# Side-chain replacements in a minibinder for a MarR family regulator

The target was a MarR family EPS-associated transcriptional regulator from a Gammaproteobacteria bacterium.

Target sequence: MNDKTKIDIETKFKVLDVISKSDISNQRSIADQTKFSLGKVNYVVNQLIEVGFLKFENFKNAKNKKNYAYILTPSGLSEKLKITQSFIERKEKEYEALKTEIEALKAEEDKNNLF

Starting binder: MEEQAEELLDAMRKAKGDEDKQADVIYDFLKKNGYGDLSEKIFEDLAYFTMQFIEDYLEFEEKDEADYSDEEFLESLFFFMKKFAEQLEEEEAQ

Folding the sequences together gives this model.
């Protein structure tokens, strides 16, 4: 039986991001936009509600029929922003490591060129 | 509870295309599962949510695009029903 309490950070971000950018986000629309299966979306949304990052919004559509959607809570938006910052920091570290490696290779090349 | 839940999906499949009959199935299910004492507004909101949640699953199942079982879906349904009902009661109390 799989451990349903752990969601990788990219999956969590994709779902939070889709919900934050959509006017109406039910599980069907989230699956369509993320390209995740309905079962995966169901599991992820379940976990995000459990930890308090999502809540329901009940509304009436243009035909005055009730509908539902998921929206980010304030803590859900904060979580999305924290993940965004974490991605930026990781990419910056990767960039600096590559820059240092390139500089070392160039220095070695210069030594070889001095004969 | 497990037996009532499996009967729910079977009844909804049999009532496909008949929204009034599907609504009756959902109302009976909610009353049997302890939601009958909610205010009329909350009861109707929960019923509408539950019907839409089931319809989405059944549509994916018909297209062979559902990747979870009836049992897994029903477990999830009970979780979402409880959470939505709790949110609606909290909002009404404000």
């Amino acid at each position: 039986m799989n451990d349903k309490t752990k969601i990788d950070i990219e999956t969590k971000f994709k779902v939070l991001d889709v919900i934050s950018k959509s006017d109406i986000s039910n599980q069907r629309s989230i699956a369509d936009q993320t390209k995740f299966s309905l079962g995966k979306v169901n599991y992820v949304v379940n976990q995000l509600i459990e930890v308090g990052f999502l809540k329901f919004e009940n509304f009436k559509n243009a035909k005055n029929k009730k509908n539902y959607a998921y929206i980010l809570t304030p803590s859900g938006l904060s979580e999305k922003l924290k993940i965004t910052q974490s991605f930026i920091e990781r990419k910056e570290k990767e960039y600096e490591a590559l820059k240092t490696e390139i500089e070392a290779l160039k220095a070695e090349e210069d030594k070889n060129n001095l004969f | 509870m497990e037996e009532q839940a499996e009967e729910l999906l079977d009844a909804m499949r049999k009532a496909k295309g008949d929204e009034d009959k599907q609504a009756d199935v959902i109302y009976d299910f909610l009353k049997k599962n302890g939601y009958g004492d909610l205010s009329e507004k909350i009861f109707e909101d929960l019923a509408y949510f539950t019907m839409q949640f089931i319809e989405d699953y059944l549509e994916f199942e018909e297209k062979d695009e559902a990747d979870y079982s009836d049992e897994e879906f029903l477990e999830s349904l009970f979780f979402f029903m409880k959470k939505f009902a709790e949110q609606l009661e909290e909002e009404e109390a404000q």

All structures and binding changes here were computed, not measured.

## Step 1: threonine in place of Ser76

The binder's Ser76 hydrogen-bonded to target Asn42. According to the prediction, threonine made the binder worse at holding the target. It touched Asn42 without that bond, and binder Tyr68 lost contact with Leu38 and Asn42, suggesting the extra methyl group disturbed this patch.

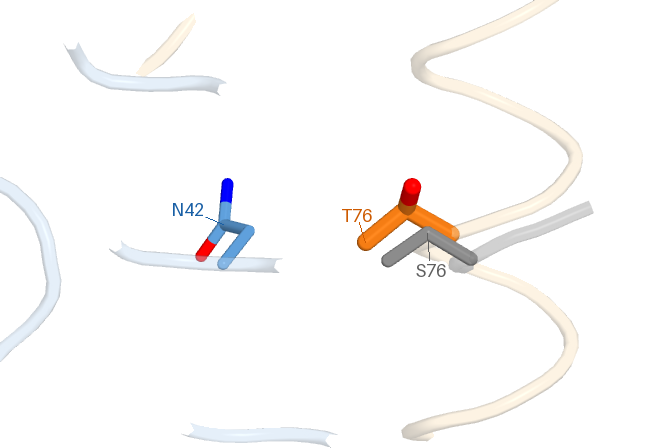
Threonine in place of Ser76 beside Asn42, with the old side chain gray, the new one orange and target residues blue. Throughout, dashed lines are the polar contacts of just the one model drawn; the discussion ignores those that don't recur across predictions.

## Step 2: asparagine in place of Asp67, lysine in place of Gln87

Binder Asp67 hydrogen-bonded to target Ser37 and the Gly39 backbone, and Gln87 to the backbone of target Phe56. Bearing both replacements, the binder was predicted to bind far less strongly. No reliable complex emerged, and either change could have been responsible.

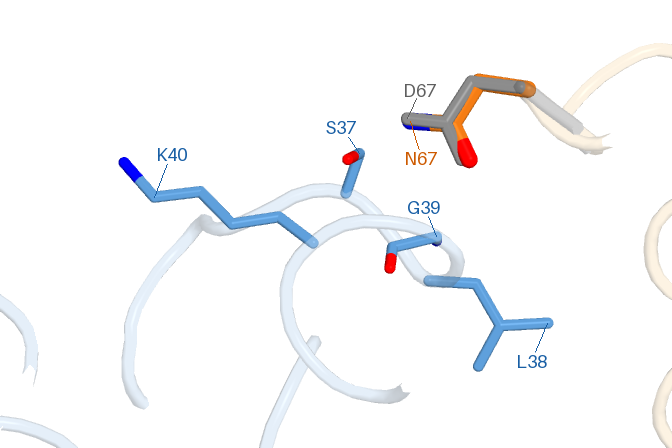
Asparagine in place of Asp67, overlaid on the baseline pose near target residues Ser37 to Lys40.

## Step 3: tyrosine in place of Asp67, valine in place of Gln87

The same two hydrogen-bonding residues changed again. This variant was expected to bind far more weakly than the baseline, and its placement was also uncertain. Backbone hydrogen bonds demand precise geometry, which probably made at least one position hard to replace.

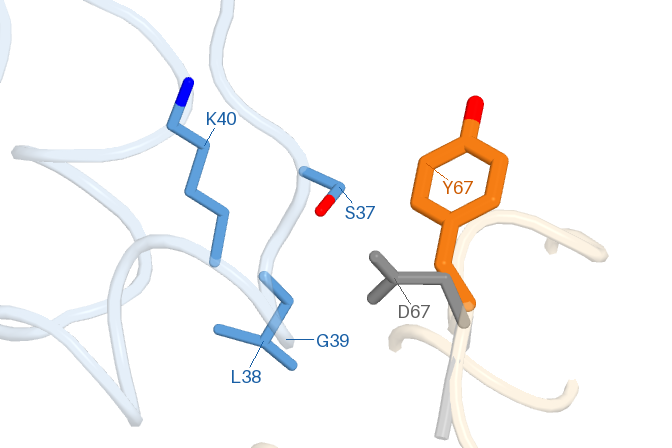
Tyrosine in place of Asp67 near target Ser37, Leu38, Gly39 and Lys40.

## Step 4: tryptophan in place of Tyr48, aspartate in place of Phe84

Binder Tyr48 rested against target Lys66, and Phe84 against Phe56 and Asn58. The prediction had this pair loosening the binder's hold. Tryptophan kept the Lys66 contact, while aspartate reached only Phe56. Putting a charge against that hydrophobic ring was a plausible, unisolated cause.

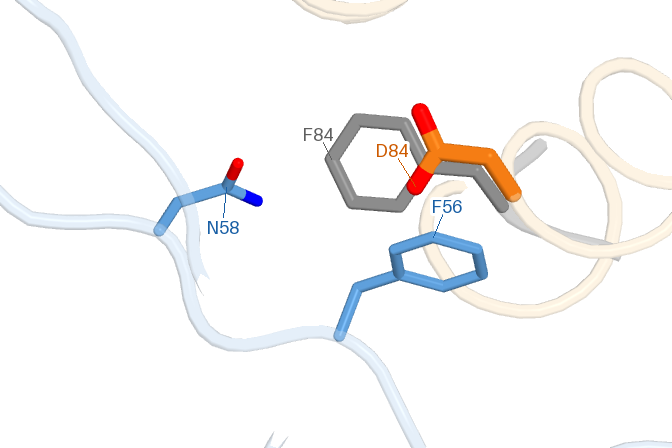
Aspartate in place of Phe84 near target Phe56 and Asn58.

## Step 5: glutamate in place of Lys14, phenylalanine in place of Tyr48

Binder Lys14 had no lasting target contact, and Tyr48 lay against Lys66. With these replacements, predicted binding was essentially unchanged. Glutamate stayed out of contact and phenylalanine still met Lys66, so the tyrosine hydroxyl seemed dispensable.

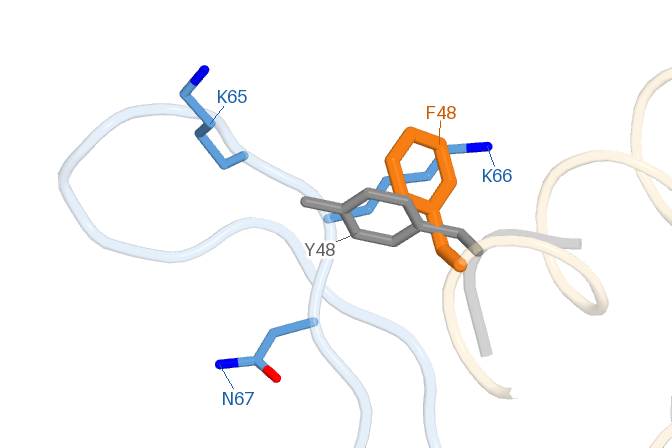
Phenylalanine in place of Tyr48 near target Lys65, Lys66 and Asn67.

## Step 6: aspartate in place of Tyr48

This time the binder's ring against target Lys66 changed alone. The variant was expected to bind more strongly and became the baseline. Aspartate only grazed Lys66, and binder Lys41 now sat near that like charge. The contacts did not explain the gain, though a smaller, polar side chain may have suited this lysine-rich spot.

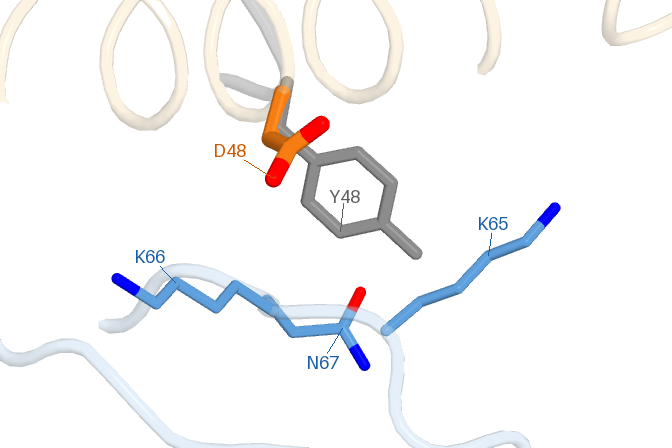
Aspartate in place of Tyr48 near target Lys65, Lys66 and Asn67.

## Step 7: phenylalanine in place of Tyr68, alanine in place of Ser76

The binder's Tyr68 covered target Leu38, Gly39 and Asn42, while Ser76 hydrogen-bonded to Asn42. According to the prediction, removing both hydroxyls worsened the hold. Phenylalanine kept all those neighbors, but alanine lost contact. As in step 1, the missing Asn42 bond was a likely contributor.

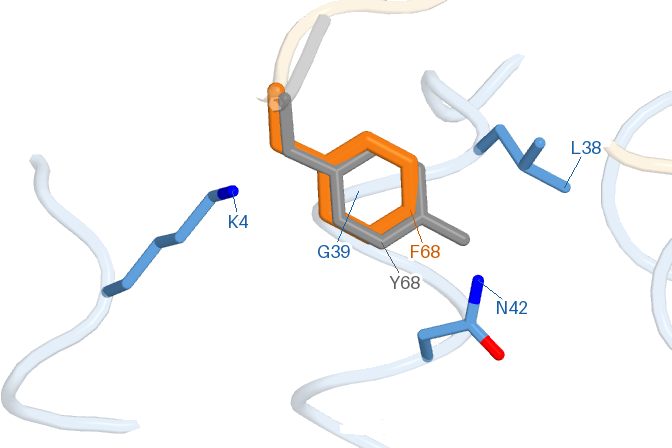
Phenylalanine in place of Tyr68 near target Leu38, Gly39 and Asn42.

## Step 8: serine in place of Asp48, methionine in place of Leu88

Binder Asp48 grazed target Lys66, and Leu88 made no regular contact. Bearing both replacements, the binder was modelled as binding more strongly, making it the new baseline. Serine brushed target Lys66 and Tyr68, and methionine brushed Phe56 and Asn58. Neither could be credited separately, but position 48 apparently needed no negative charge.

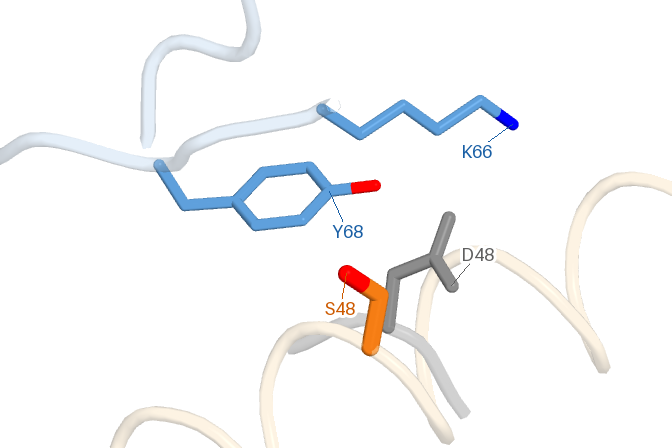
Serine in place of Asp48 near target Lys66 and Tyr68.

## Step 9: tryptophan in place of Phe73

Binder Phe73 had no persistent target contact. The variant's expected binding was on par with the baseline, which stayed. Tryptophan also missed the target, which probably explained the indifference.

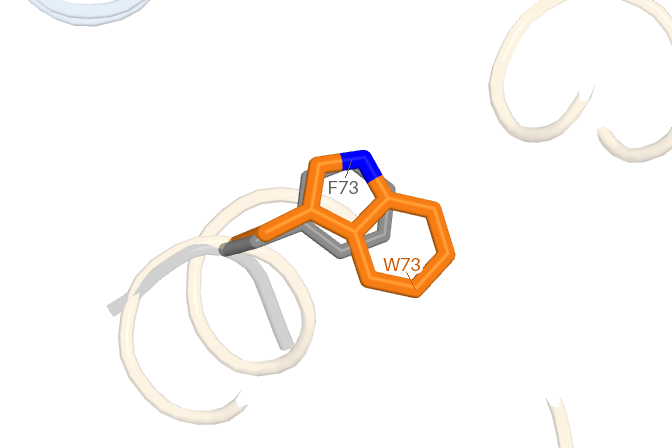
Tryptophan in place of Phe73, with no target residue close enough to draw.

## Step 10: histidine in place of Asp56, valine in place of Glu91

Binder Asp56 lay against target Arg28, while Glu91 had no steady partner. The prediction made this pair worse at holding the target. Histidine touched Asn26 and Arg28, and valine gained no contact. Losing a negative charge near the arginine may have been the cost.

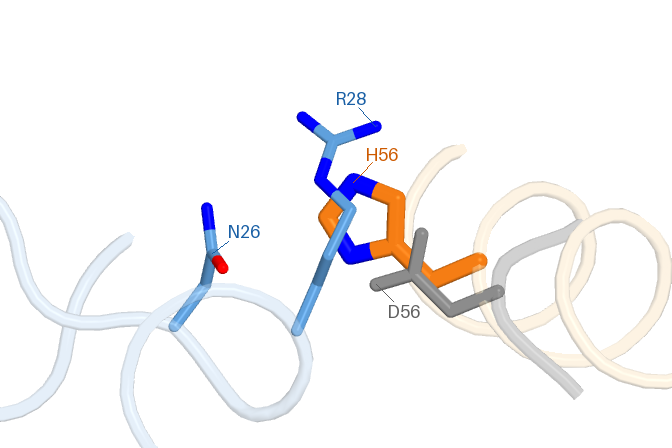
Histidine in place of Asp56 near target Asn26 and Arg28.

## Step 11: alanine in place of Asp45, histidine in place of Phe79

Binder Asp45 formed a salt bridge with target Lys66 and a hydrogen bond with target Tyr68. Phe79 lay across Asn46, Ile49 and Glu50. So modified, the binder was predicted to bind less strongly. Alanine lost both partners, while histidine hydrogen-bonded to Asn46 and Glu50 but left Ile49. The new bonds apparently could not offset these losses.

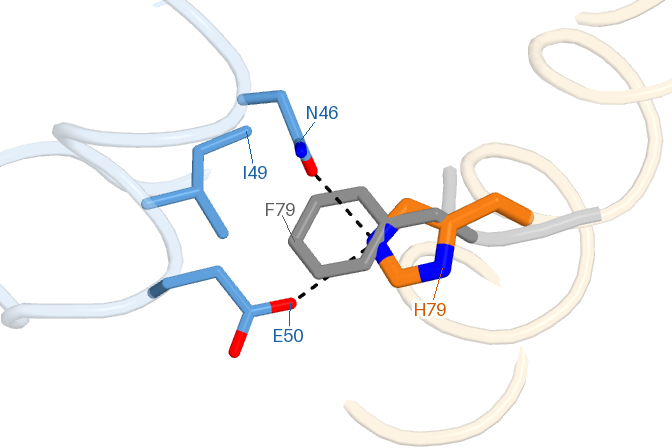
Histidine in place of Phe79 near target Asn46, Ile49 and Glu50.

## Step 12: leucine in place of Phe60, methionine in place of Phe80

Binder Phe60 touched target Arg28, Ala31 and Leu38, and Phe80 nestled among Val45, Asn46, Ile49, Phe56 and Tyr70. Expected binding roughly matched the baseline, which was kept. Leucine retained only Leu38, and methionine all but Val45. Hydrophobic side chains without rings seemed adequate here.

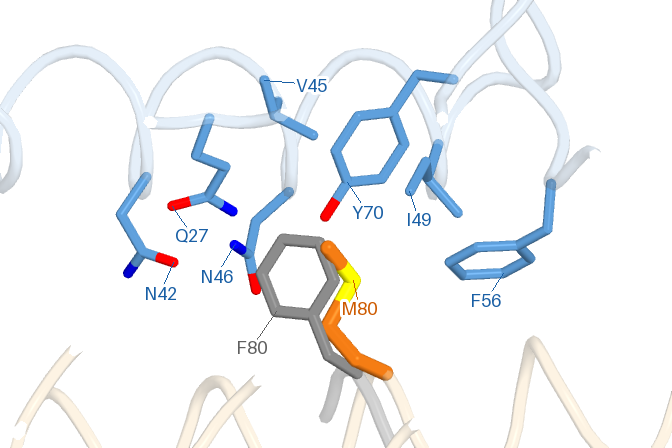
Methionine in place of Phe80 near target Val45, Asn46, Ile49, Phe56 and Tyr70.

## Step 13: isoleucine in place of Met12, glutamate in place of Asp56

Binder Met12 had no regular target contact, and Asp56 touched target Arg28. According to the prediction, the pair improved the hold, and both were carried forward. Glutamate now rested on Asn26, while isoleucine remained out of contact. Longer reach with the same charge may have helped, although an effect of isoleucine within the binder remained possible.

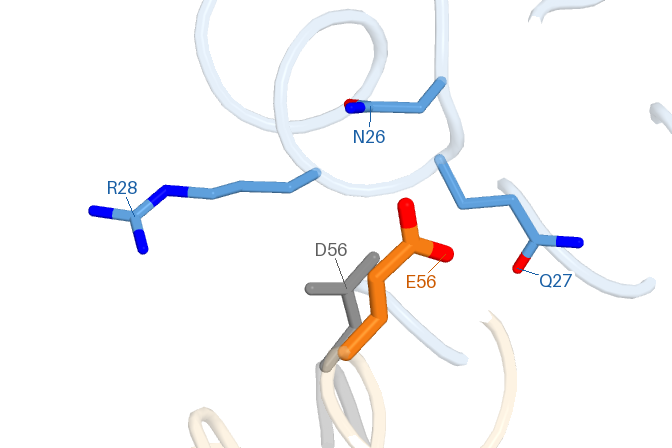
Glutamate in place of Asp56 near target Asn26, Gln27 and Arg28.

## Step 14: aspartate in place of Glu71

Binder Glu71 lacked a steady target partner. With aspartate, computed binding strength was about the same, and the baseline stood. The shorter acid made no contact either, so little presumably changed at the interface.

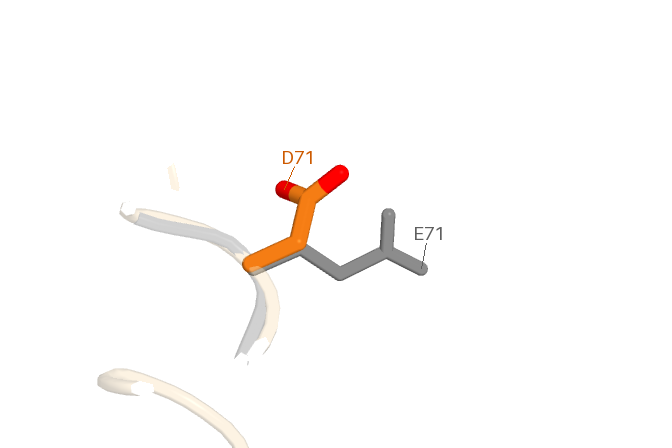
Aspartate in place of Glu71, with no target residue close enough to draw.

## Step 15: serine in place of Phe79, glutamate in place of Phe84

Binder Phe79 covered target Asn46, Ile49 and Glu50, and Phe84 now met target Phe56 and Tyr68. The variant was expected to bind far more weakly than the baseline. It found no dependable binding position, probably because two hydrophobic contacts were removed at once.

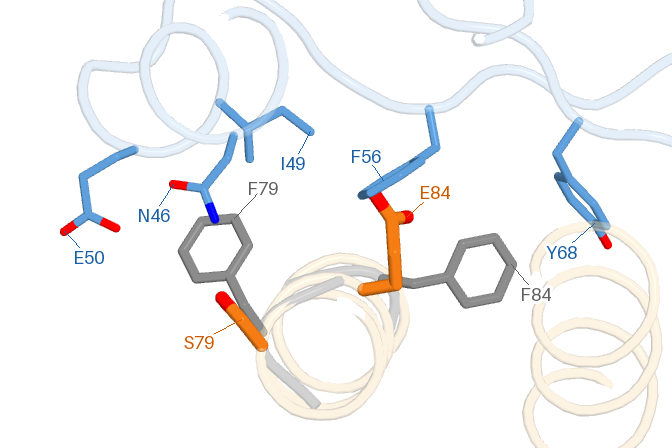
Serine in place of Phe79 and glutamate in place of Phe84, overlaid on the baseline pose near target Asn46, Ile49, Glu50, Phe56 and Tyr68.

## Step 16: glutamine in place of Phe79

Here the binder's ring over target Asn46, Ile49 and Glu50 changed alone. The prediction left the binder far worse at holding the target. Glutamine merely brushed Asn46. Elsewhere, binder Phe49 left target Phe56, and binder Glu19 lost its salt bridge to Lys65, suggesting the ring had steadied the wider interface.

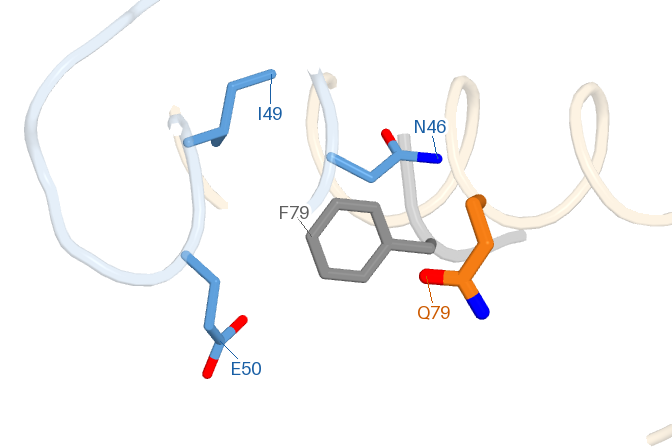
Glutamine in place of Phe79 near target Asn46, Ile49 and Glu50.

## Step 17: isoleucine in place of Glu59, tryptophan in place of Phe79

Binder Glu59 formed a salt bridge with target Arg28, and Phe79 spanned Asn46, Ile49 and Glu50. Bearing both replacements, the binder was predicted to bind about as strongly, so the baseline remained. Isoleucine still touched Arg28, and tryptophan kept all of the old ring's partners. A large aromatic seemed acceptable and the salt bridge expendable, unless their effects cancelled.

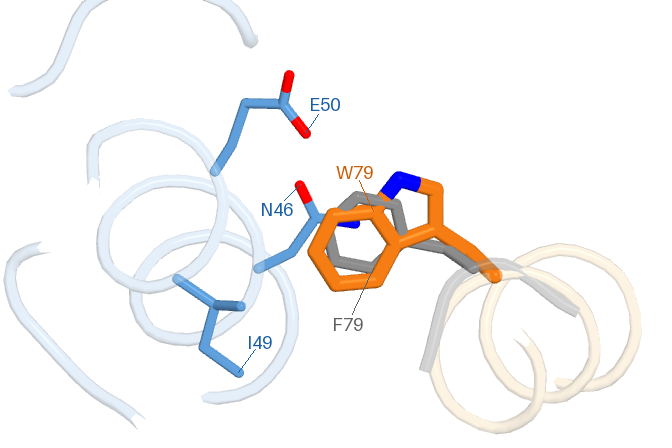
Tryptophan in place of Phe79 near target Asn46, Ile49 and Glu50.

## Step 18: methionine in place of Glu19, leucine in place of Phe79

Binder Glu19 paired with target Lys65, and Phe79 covered its usual patch. Expected binding fell far below the baseline. Methionine lost Lys65, leucine reached Asn46 and Glu50 but not Ile49, and binder Phe49 again left target Phe56. Either replacement could have contributed.

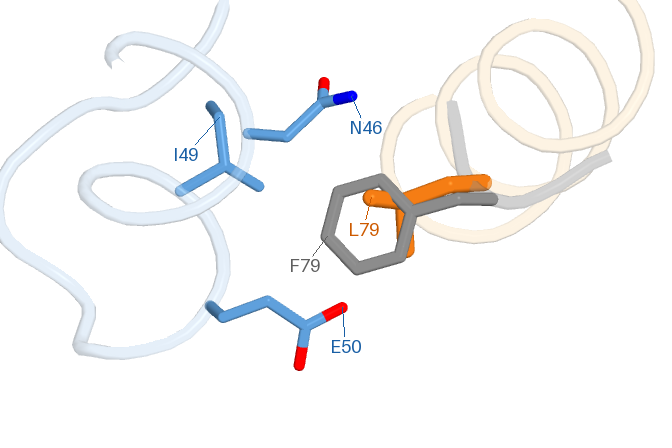
Leucine in place of Phe79 near target Asn46, Ile49 and Glu50.

## Step 19: phenylalanine in place of Lys63, leucine in place of Phe79

Binder Lys63 had no lasting contact, whereas Phe79 touched target Asn46, Ile49 and Glu50. According to the prediction, this pair greatly weakened the hold. Phe63 stayed out of contact and leucine touched only Asn46. As the replacement shared with step 18, leucine was the likely cause, suggesting hydrophobicity alone was insufficient.

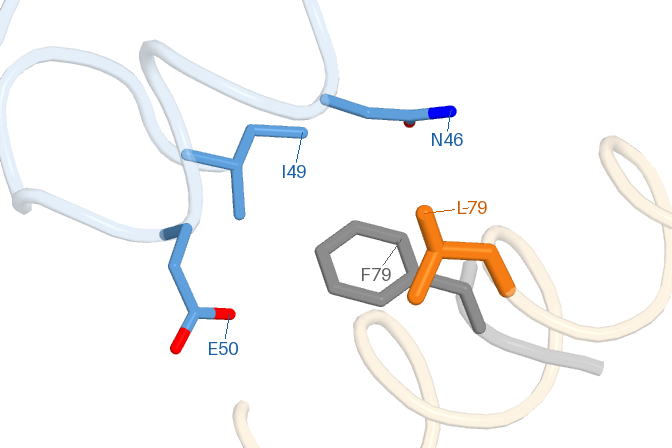
Leucine in place of Phe79, from the Phe63 variant, near target Asn46, Ile49 and Glu50.

## The resulting design and the target's preferences

The best design came from step 13 and was predicted to bind far better than the start. It carried isoleucine in place of Met12, serine in place of Tyr48, glutamate in place of Asp56 and methionine in place of Leu88.

Final binder: MEEQAEELLDAIRKAKGDEDKQADVIYDFLKKNGYGDLSEKIFEDLASFTMQFIEEYLEFEEKDEADYSDEEFLESLFFFMKKFAEQMEEEEAQ

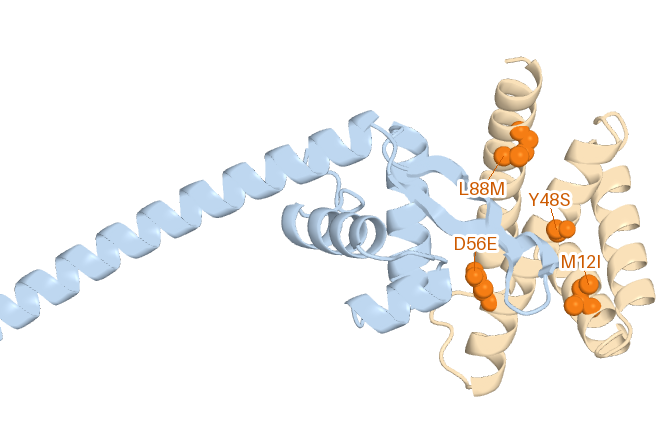
The final complex, with the target pale blue, the binder pale orange and the changed side chains as orange spheres.

The predictions favored a hydrophobic center over target Ile49 and Phe56, supplied by binder Phe49, Phe79, Phe80 and Phe84. Position 79 wanted a large aromatic reaching Ile49: variants with tryptophan held level, while those with leucine, histidine, glutamine or serine declined. Positions 60 and 80 together tolerated leucine and methionine, but both variants with an acid at 84 lost ground.

Around that center, the predictions favored keeping the binder's polar links: Ser76 to Asn42, Asp67 to Ser37 and Gly39, Gln87 to Phe56, and Asp45 to Lys66. Only Ser76 was changed alone, so the case for the others was less certain. They also favored a small polar residue over a ring at binder position 48 and, tentatively, glutamate over histidine at 56, near target Asn26 and Arg28.